A tyrosine, flat-ringed and tipped with a hydroxyl, sat among the beta strands of this target, a nuclear transport factor 2 family protein from Kordiimonas (the sequence may cover just one domain). The binder was a 68-residue helical miniprotein. All structures and effects on binding here were computed estimates, untested by experiment.

Target sequence: MSYLKLLALLPFLYLSSAISATDECSKDCQLSKIQAYFAHLDKVSMQGSTVADIDALLGDMHEDVEYIHAEYDANFDRATWRKAFIRNLEAGAYQDGPENITQIIHTIHGNRFVAVEYLGAYKDENGKNILTEPRLAMFGFKDGKIINITEYWIAK

Starting binder: MSSDAEDAAVERSFDPALLRLLAGLVEADDPDVLRKIARVIADHVDDPRRAGRLLPYALRQYERARRR

In silico complex, binder last:
Amino acid sequence: MSYLKLLALLPFLYLSSAISATDECSKDCQLSKIQAYFAHLDKVSMQGSTVADIDALLGDMHEDVEYIHAEYDANFDRATWRKAFIRNLEAGAYQDGPENITQIIHTIHGNRFVAVEYLGAYKDENGKNILTEPRLAMFGFKDGKIINITEYWIAK
Amino acid sequence: MSSDAEDAAVERSFDPALLRLLAGLVEADDPDVLRKIARVIADHVDDPRRAGRLLPYALRQYERARRR
Repeated sequence: MSYLKLLALLPFLYLSSAISATDECSKDCQLSKIQAYFAHLDKVSMQGSTVADIDALLGDMHEDVEYIHAEYDANFDRATWRKAFIRNLEAGAYQDGPENITQIIHTIHGNRFVAVEYLGAYKDENGKNILTEPRLAMFGFKDGKIINITEYWIAK
Repeated sequence: MSSDAEDAAVERSFDPALLRLLAGLVEADDPDVLRKIARVIADHVDDPRRAGRLLPYALRQYERARRR
């Protein structure tokens, strides 16, 4: 590869880095935080999860994080959300949890939040590929961290 | 709190013009309606806590419209 081609690639890499580096937590940073959230939540919800997985999920969030599950009228802060996860883990709620991979379909950015359309993908007991219905979640940001998550899905 | 009580609280807390705009989207048989609802909220609401209340409200109205 010629030195000129290497130099042409550097501006593209620099521009990507500059966009990420020049904003405290702009669009790319926010998307990265949301991707990490879903990856951690997928791990918590599957067979073999542990308290360490719960703490990994919660560790990147703002201290004042609030989770709202609108259908169940649930409102958790960081401490009560941790307790709910641990209670479910100890009760065996995740024992049969499949290896899910959350797929983000679309993001729509507001000033201090991101609306995310997503779905889950996993294999059922018979090895059949399952895609869940699309869902929407709203992620609020403060100080470069997720501070508010509001989800709505039908558990019918 | 029931979803009916929460819906009433949302309806008291938001600009009626915004609620009418969302109602029009909810009634449309548009395959992109979910994305359009999210865009309208993103364009009109700056506070993520308020946006987080309005999104589930709009989605409940959408589902009710589809059951009619």

Each step mutated the parent sequence, meaning the best binder so far. The starting binder had no reliably modeled position on the target, so it offered no dependable contacts.

## Step 1: Arg39 and Val45

Arginine 39 to tyrosine, in helix 3, came with valine 45 to tyrosine in the following loop. With both in place, predicted binding fell. The added aromatic rings produced no trustworthy pose, and the parent stayed.

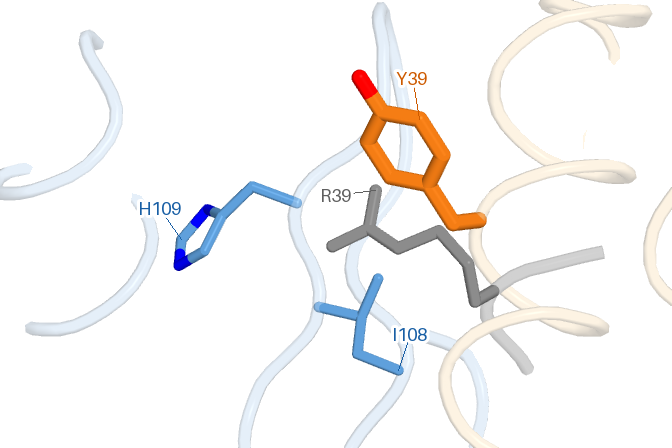
Arginine 39 to tyrosine near target Ile108 and His109, with the old side chain gray, the new one orange and target residues blue. Throughout, dashed lines are the polar contacts of just the one model drawn; the text follows the consensus of the predictions, so the two can differ.

## Step 2: Asp47 and Leu55

Aspartate 47 to glutamine removed a loop charge, and leucine 55 to valine shortened a helix 4 side chain. If tested, this pair was expected to trail the parent. Its placement remained uncertain, though valine's poorer fit in helices may have contributed.

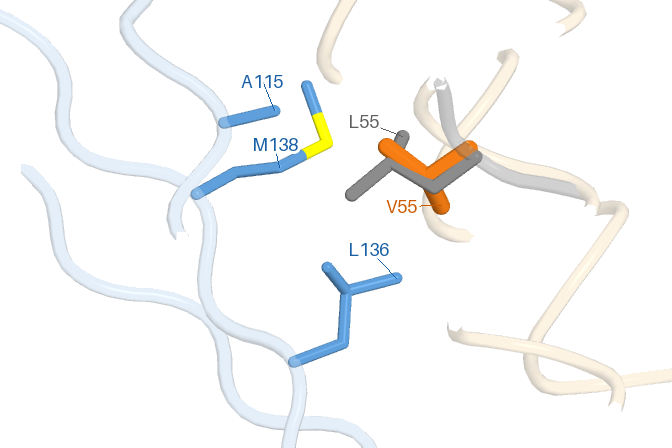
Leucine 55 to valine near target Ala115, Leu136 and Met138, with the old binder overlaid on the new pose.

## Step 3: Asp47 and Gly52

Aspartate 47 to glutamate lengthened the loop acid, while glycine 52 to arginine put a long cation in helix 4. The predicted binding outlook was negative. No dependable interface emerged to explain why.

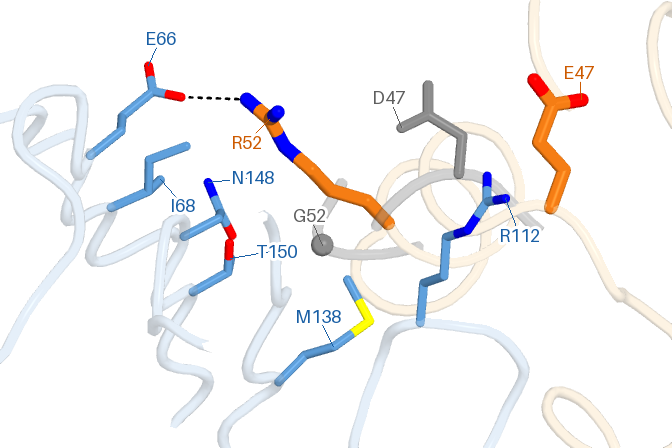
Glycine 52 to arginine and aspartate 47 to glutamate near target Glu66, Arg112, Met138 and Thr150.

## Step 4: Ala42 and Pro48

Alanine 42 to leucine added bulk to helix 3, and proline 48 to lysine made the loop more flexible and positive. With these mutations, modeled binding dropped. The binder still found no settled position.

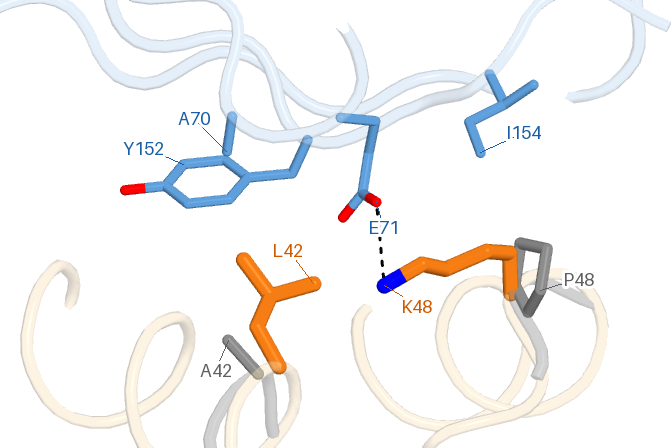
Proline 48 to lysine and alanine 42 to leucine near target Ala70, Glu71, Tyr152 and Ile154, with the old binder overlaid on the new pose.

## Step 5: Ala42 and Pro48

The same positions took alanine 42 to serine and proline 48 to phenylalanine. This variant was also predicted to finish behind the parent, without a reliable pose. Both this step and the previous one removed the proline, so lost loop rigidity was one possible cause.

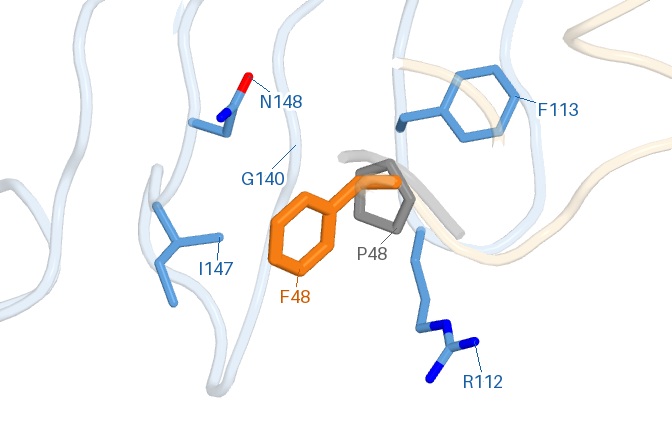
Proline 48 to phenylalanine near target Arg112, Phe113, Gly140 and Ile147.

## Step 6: Asp46 and Asp47

Aspartate 46 to asparagine and aspartate 47 to threonine neutralized neighboring loop acids. The computed outlook for binding was unfavorable. Docking stayed unresolved, so neither lost charge could be blamed.

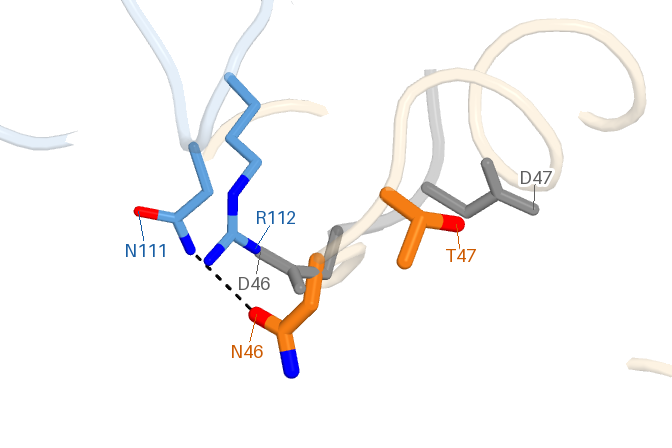
Aspartate 46 to asparagine and aspartate 47 to threonine near target Asn111 and Arg112.

## Step 7: Leu34 and Arg39

Leucine 34 to methionine and arginine 39 to lysine were conservative swaps in helix 3. With them, predicted binding declined. Preserving hydrophobicity and charge left the pose as doubtful as before.

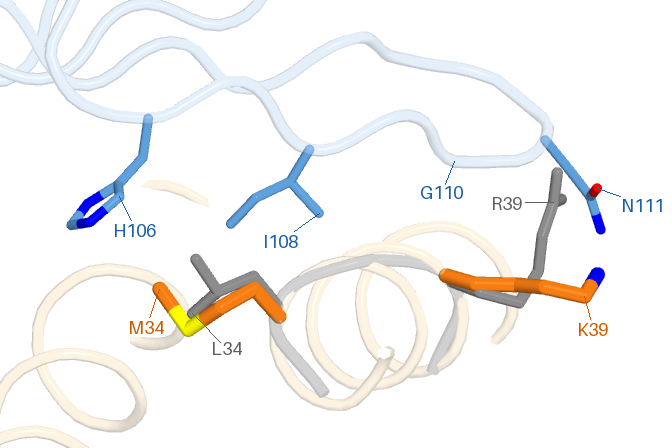
Leucine 34 to methionine and arginine 39 to lysine near target His106, Ile108 and Asn111, with the old binder overlaid on the new pose.

## Step 8: Ile41 and Arg60

Isoleucine 41 to tyrosine and arginine 60 to phenylalanine placed rings on helices 3 and 4. In a test, they were expected to lose to the parent. The extra aromatic surface did not secure a pose.

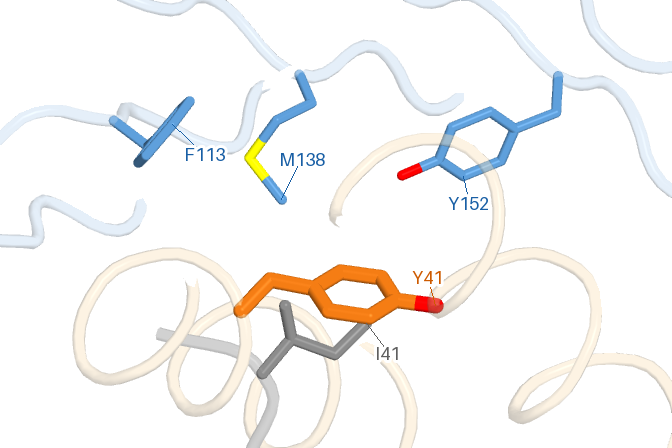
Isoleucine 41 to tyrosine near target Phe113, Met138 and Tyr152.

## Step 9: Leu34 and Ile41

Leucine 34 to methionine returned with isoleucine 41 to lysine. The predicted effect on binding was negative. Replacing a hydrophobe with a charge may have disturbed helix packing, but no reliable complex supported that idea.

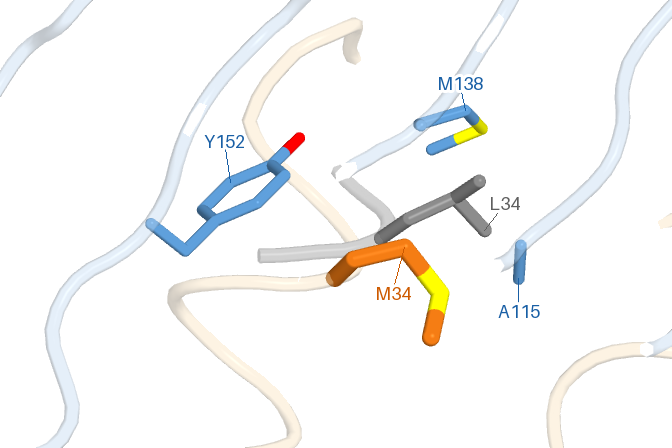
Leucine 34 to methionine near target Ala115, Met138 and Tyr152, with the old binder overlaid on the new pose.

## Step 10: Met1 and Pro56

Methionine 1 to isoleucine altered the N-terminus, and proline 56 to alanine altered helix 4. With this pair, predicted binding rose, and it became the parent sequence.

The binder now had a defined pose. Ile1 grazed target Asp73, and Ala56 brushed target Ala70 and Thr150, contacts that seemed too light to explain the gain. Proline lacks the backbone NH needed for helical hydrogen bonding, so alanine may have regularized helix 4, though neither mutation was tried alone.

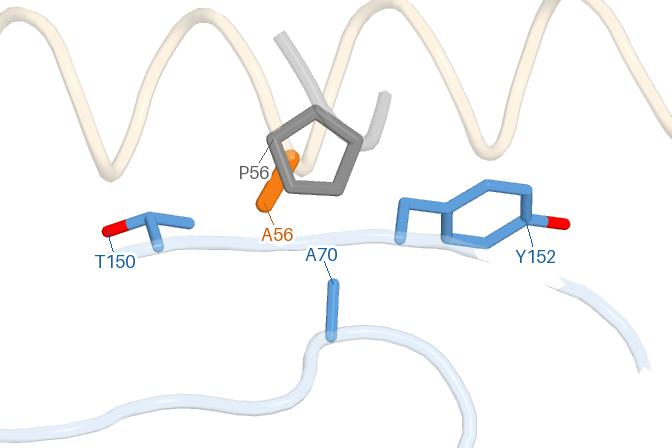
Proline 56 to alanine near target Ala70, Thr150 and Tyr152.

## Step 11: Ala42 and Pro48

Alanine 42 to leucine was paired with proline 48 to glycine. In the parent, Ala42 rested against target Phe113, and Pro48 against target Arg112 and Gly140. The variant was predicted to land far behind, and its pose became unreliable. Leucine may have crowded the phenylalanine, while glycine gave up both proline's packing surface and its stiffness.

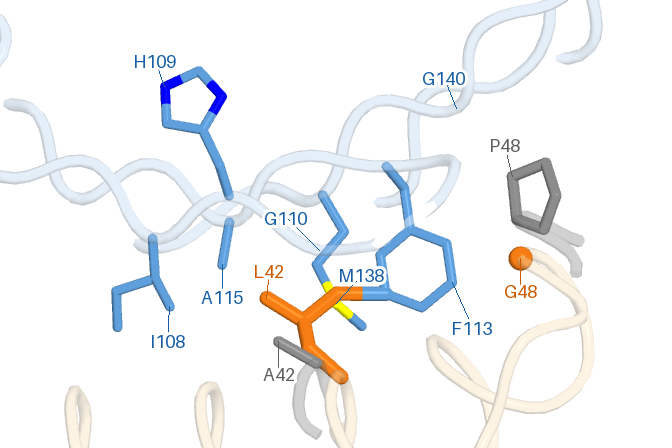
Alanine 42 to leucine and proline 48 to glycine near target Ile108, Phe113, Met138 and Gly140.

## Step 12: Arg39 and Leu59

Arginine 39 to leucine replaced a residue that skimmed target Ile108 and His109. Leucine 59 to valine shortened one that packed against target Leu136 and Tyr152. The modeled binding outlook was negative, and the binder lost its clear placement. Valine may have been too short for that hydrophobic patch, although losing the arginine could also have mattered.

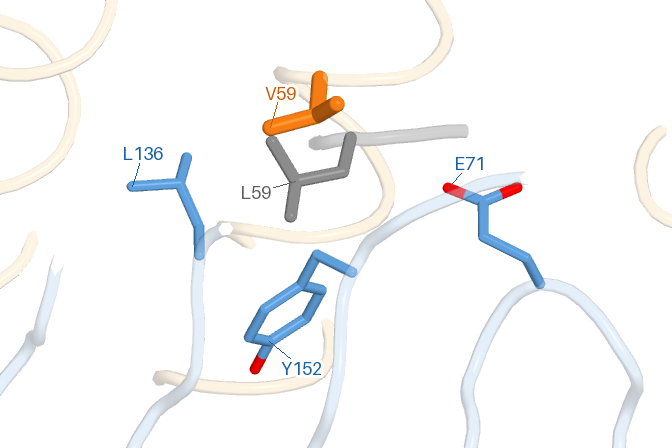
Leucine 59 to valine near target Glu71, Leu136 and Tyr152.

## Step 13: Gly52 and Tyr62

Glycine 52 to proline and tyrosine 62 to arginine both lay in helix 4. Gly52 had only brushed target Met138, Asn148 and Thr150, while Tyr62 had no consistent partner. With these in place, predicted binding rose sharply, and both were carried forward.

Pro52 packed against target Met138 and Thr150, and its backbone hydrogen-bonded to target Tyr152. Binder Leu55 and Ala56 also gained packing on that tyrosine, while binder Arg49 lost its packing on target Asn148. Arg62 made no lasting contact, making proline the likelier contributor, though it was not isolated. Near the start of a helix, its ring can add rigidity and nonpolar surface without the disruption it causes farther in.

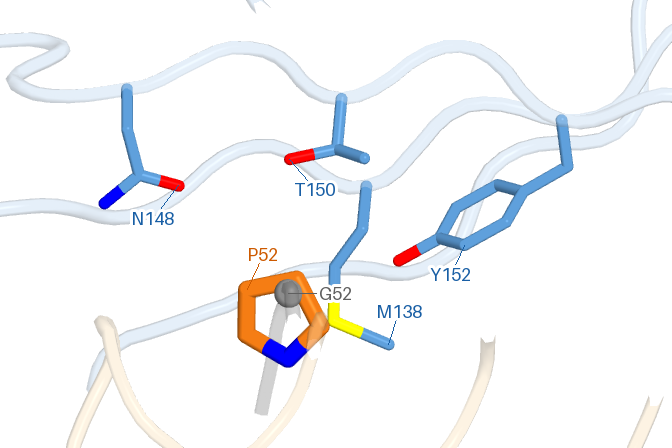
Glycine 52 to proline near target Met138, Asn148, Thr150 and Tyr152.

## Step 14: Ser2 and Glu11

Serine 2 to threonine, near the N-terminus, came with glutamate 11 to arginine in helix 1. Neither original residue touched the target consistently. If tested, the pair was expected to fall well short of the parent. The replacements made no stable contacts either, so the interface left this unexplained. The charge reversal might have affected the binder's own fold.

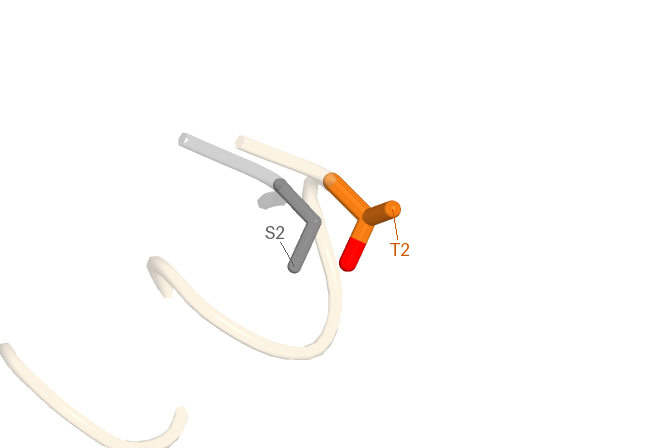
Serine 2 to threonine, with no target residue close enough to draw.

## Step 15: Leu34 and Ala56

Leucine 34 to glutamine changed a residue lying against target Ile154, and alanine 56 to leucine enlarged one against target Tyr152. The predicted outlook was strongly negative.

Gln34 kept its contact, Leu56 reached target Ala70 and Thr150 as well as Tyr152, and binder Arg35 gained a hydrogen bond to target His106. However, backbone hydrogen bonds from binder Asp46 to target Arg112 and from binder Pro52 to target Tyr152 disappeared, as did binder Leu55's packing on that tyrosine. The larger leucine plausibly wedged helix 4 out of position, gaining local contact at its neighbors' expense.

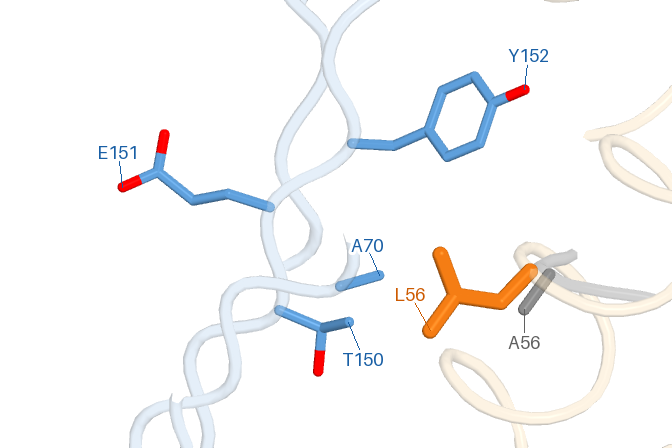
Alanine 56 to leucine near target Ala70, Thr150, Glu151 and Tyr152.

## Step 16: Arg35 and Ile41

Arginine 35 to asparagine and isoleucine 41 to valine shortened helix 3 side chains. Arg35 had lain across target His106 and Ile108 and formed a salt bridge with target Glu117, whereas Ile41 just grazed target Phe113. With both shortened, modeled binding fell steeply and the pose became uncertain. Asparagine had neither arginine's reach nor its charge, making that the more plausible cause.

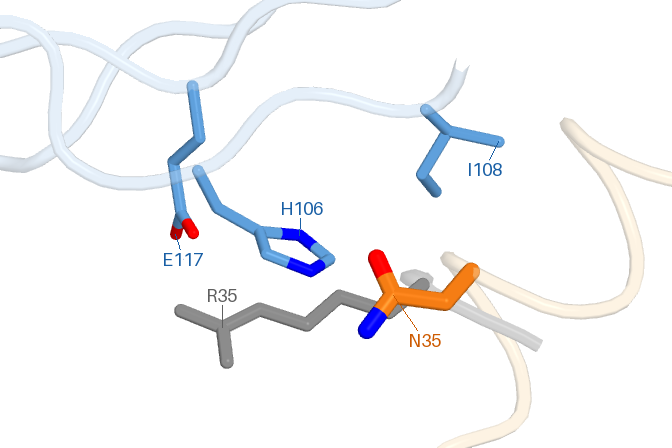
Arginine 35 to asparagine near target His106, Ile108 and Glu117.

## Step 17: Pro48 and Leu55

Proline 48 to valine changed the loop's contact with target Arg112 and Gly140. Leucine 55 to alanine trimmed a side chain nestled against target Met138 and Tyr152. The variant was predicted to trail the parent badly, with no dependable pose. Alanine probably left a hydrophobic gap, and valine could not constrain the loop as proline had.

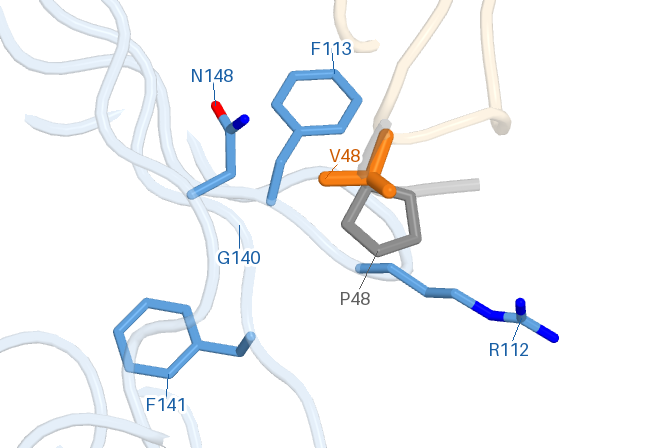
Proline 48 to valine near target Arg112, Phe113, Gly140 and Asn148.

## Step 18: Leu55 and Arg66

Leucine 55 to valine again shortened the residue against target Met138 and Tyr152. It came with arginine 66 to glutamine, where the binder had lightly touched target Ala155 and Lys156. The computed binding outlook was much worse, and the placement was no longer reliable. Every variant that shortened Leu55 had fared poorly, suggesting that its length mattered, although each carried another mutation.

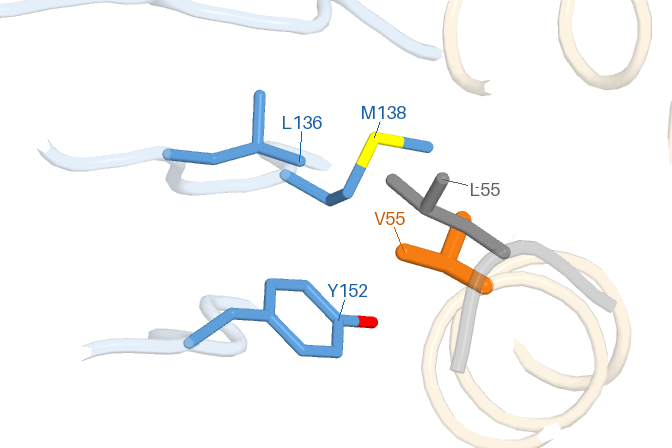
Leucine 55 to valine near target Leu136, Met138 and Tyr152.

## Step 19: Leu25 and Leu34

Leucine 25 to valine, in helix 2, accompanied leucine 34 to glutamate. Leu25 had no regular target contact, while Leu34 packed against target Ile154. With these mutations, predicted binding improved, and both were kept.

Neither new residue held a contact, so the packing on Ile154 appeared dispensable. Binder Ile41 now packed against target Phe113. A small shift of helix 3 could account for that, but the contacts did not show which mutation was responsible.

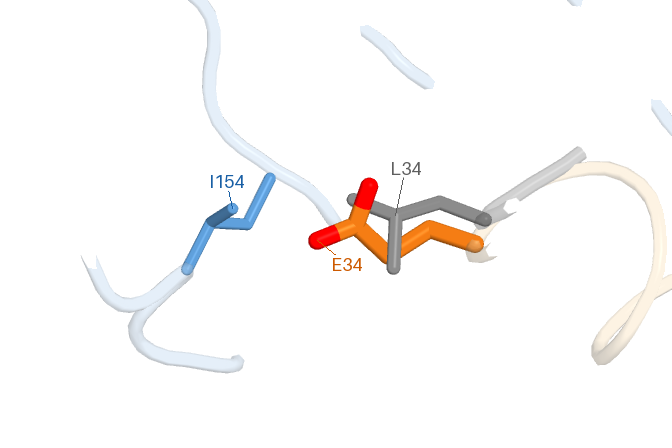
Leucine 34 to glutamate near target Ile154.

## What the target favored

The best design combined the mutations from steps 10, 13 and 19. It had a confidently modeled interface and was predicted to bind far better than the starting binder.

Final binder: ISSDAEDAAVERSFDPALLRLLAGVVEADDPDVERKIARVIADHVDDPRRAPRLLAYALRQRERARRR

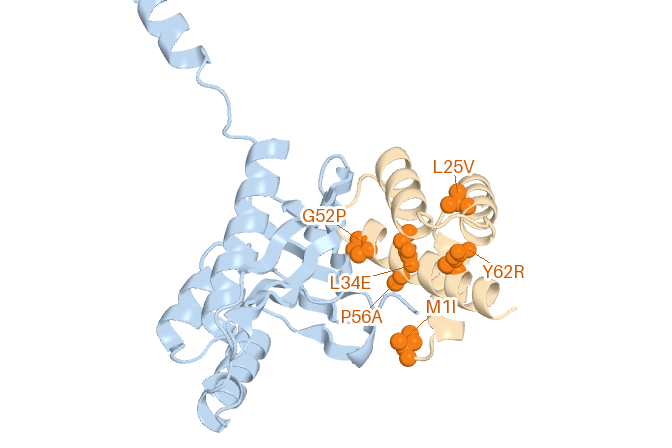
The final complex, with the target pale blue, the binder pale orange and side chains that differ from the start as orange spheres.

The predictions favored a close nonpolar fit between helix 4 and the target's strands. Binder Pro52 covered target Met138 and Thr150, with a backbone hydrogen bond to target Tyr152. Binder Leu55, Ala56 and Leu59 gathered around that tyrosine, which seemed to suit full-length leucines at 55 and 59 and a small, helix-friendly residue at 56.

On helix 3, the models favored a long cation at 35 to pair with target Glu117 while lying over His106 and Ile108. Binder Ala38 and Arg39 also packed on Ile108. Target Phe113 was met by binder Ile41 and the compact Ala42, along with Ala51 from helix 4.

In the connecting loop, binder Asp46 hydrogen-bonded to target Asn111 and formed a salt bridge and backbone hydrogen bond with target Arg112. Binder Pro48 sat against target Arg112 and Gly140, and binder Arg49 paired with target Glu66 while packing on Ile147.

Since mutations always came in pairs, single-position preferences remained inferences. The predictions argued against bulk at 42 or 56, shorter side chains at 35, 55 or 59, and replacing Pro48. Proline appeared welcome near the start of helix 4, at 52, but not a turn farther in, at 56.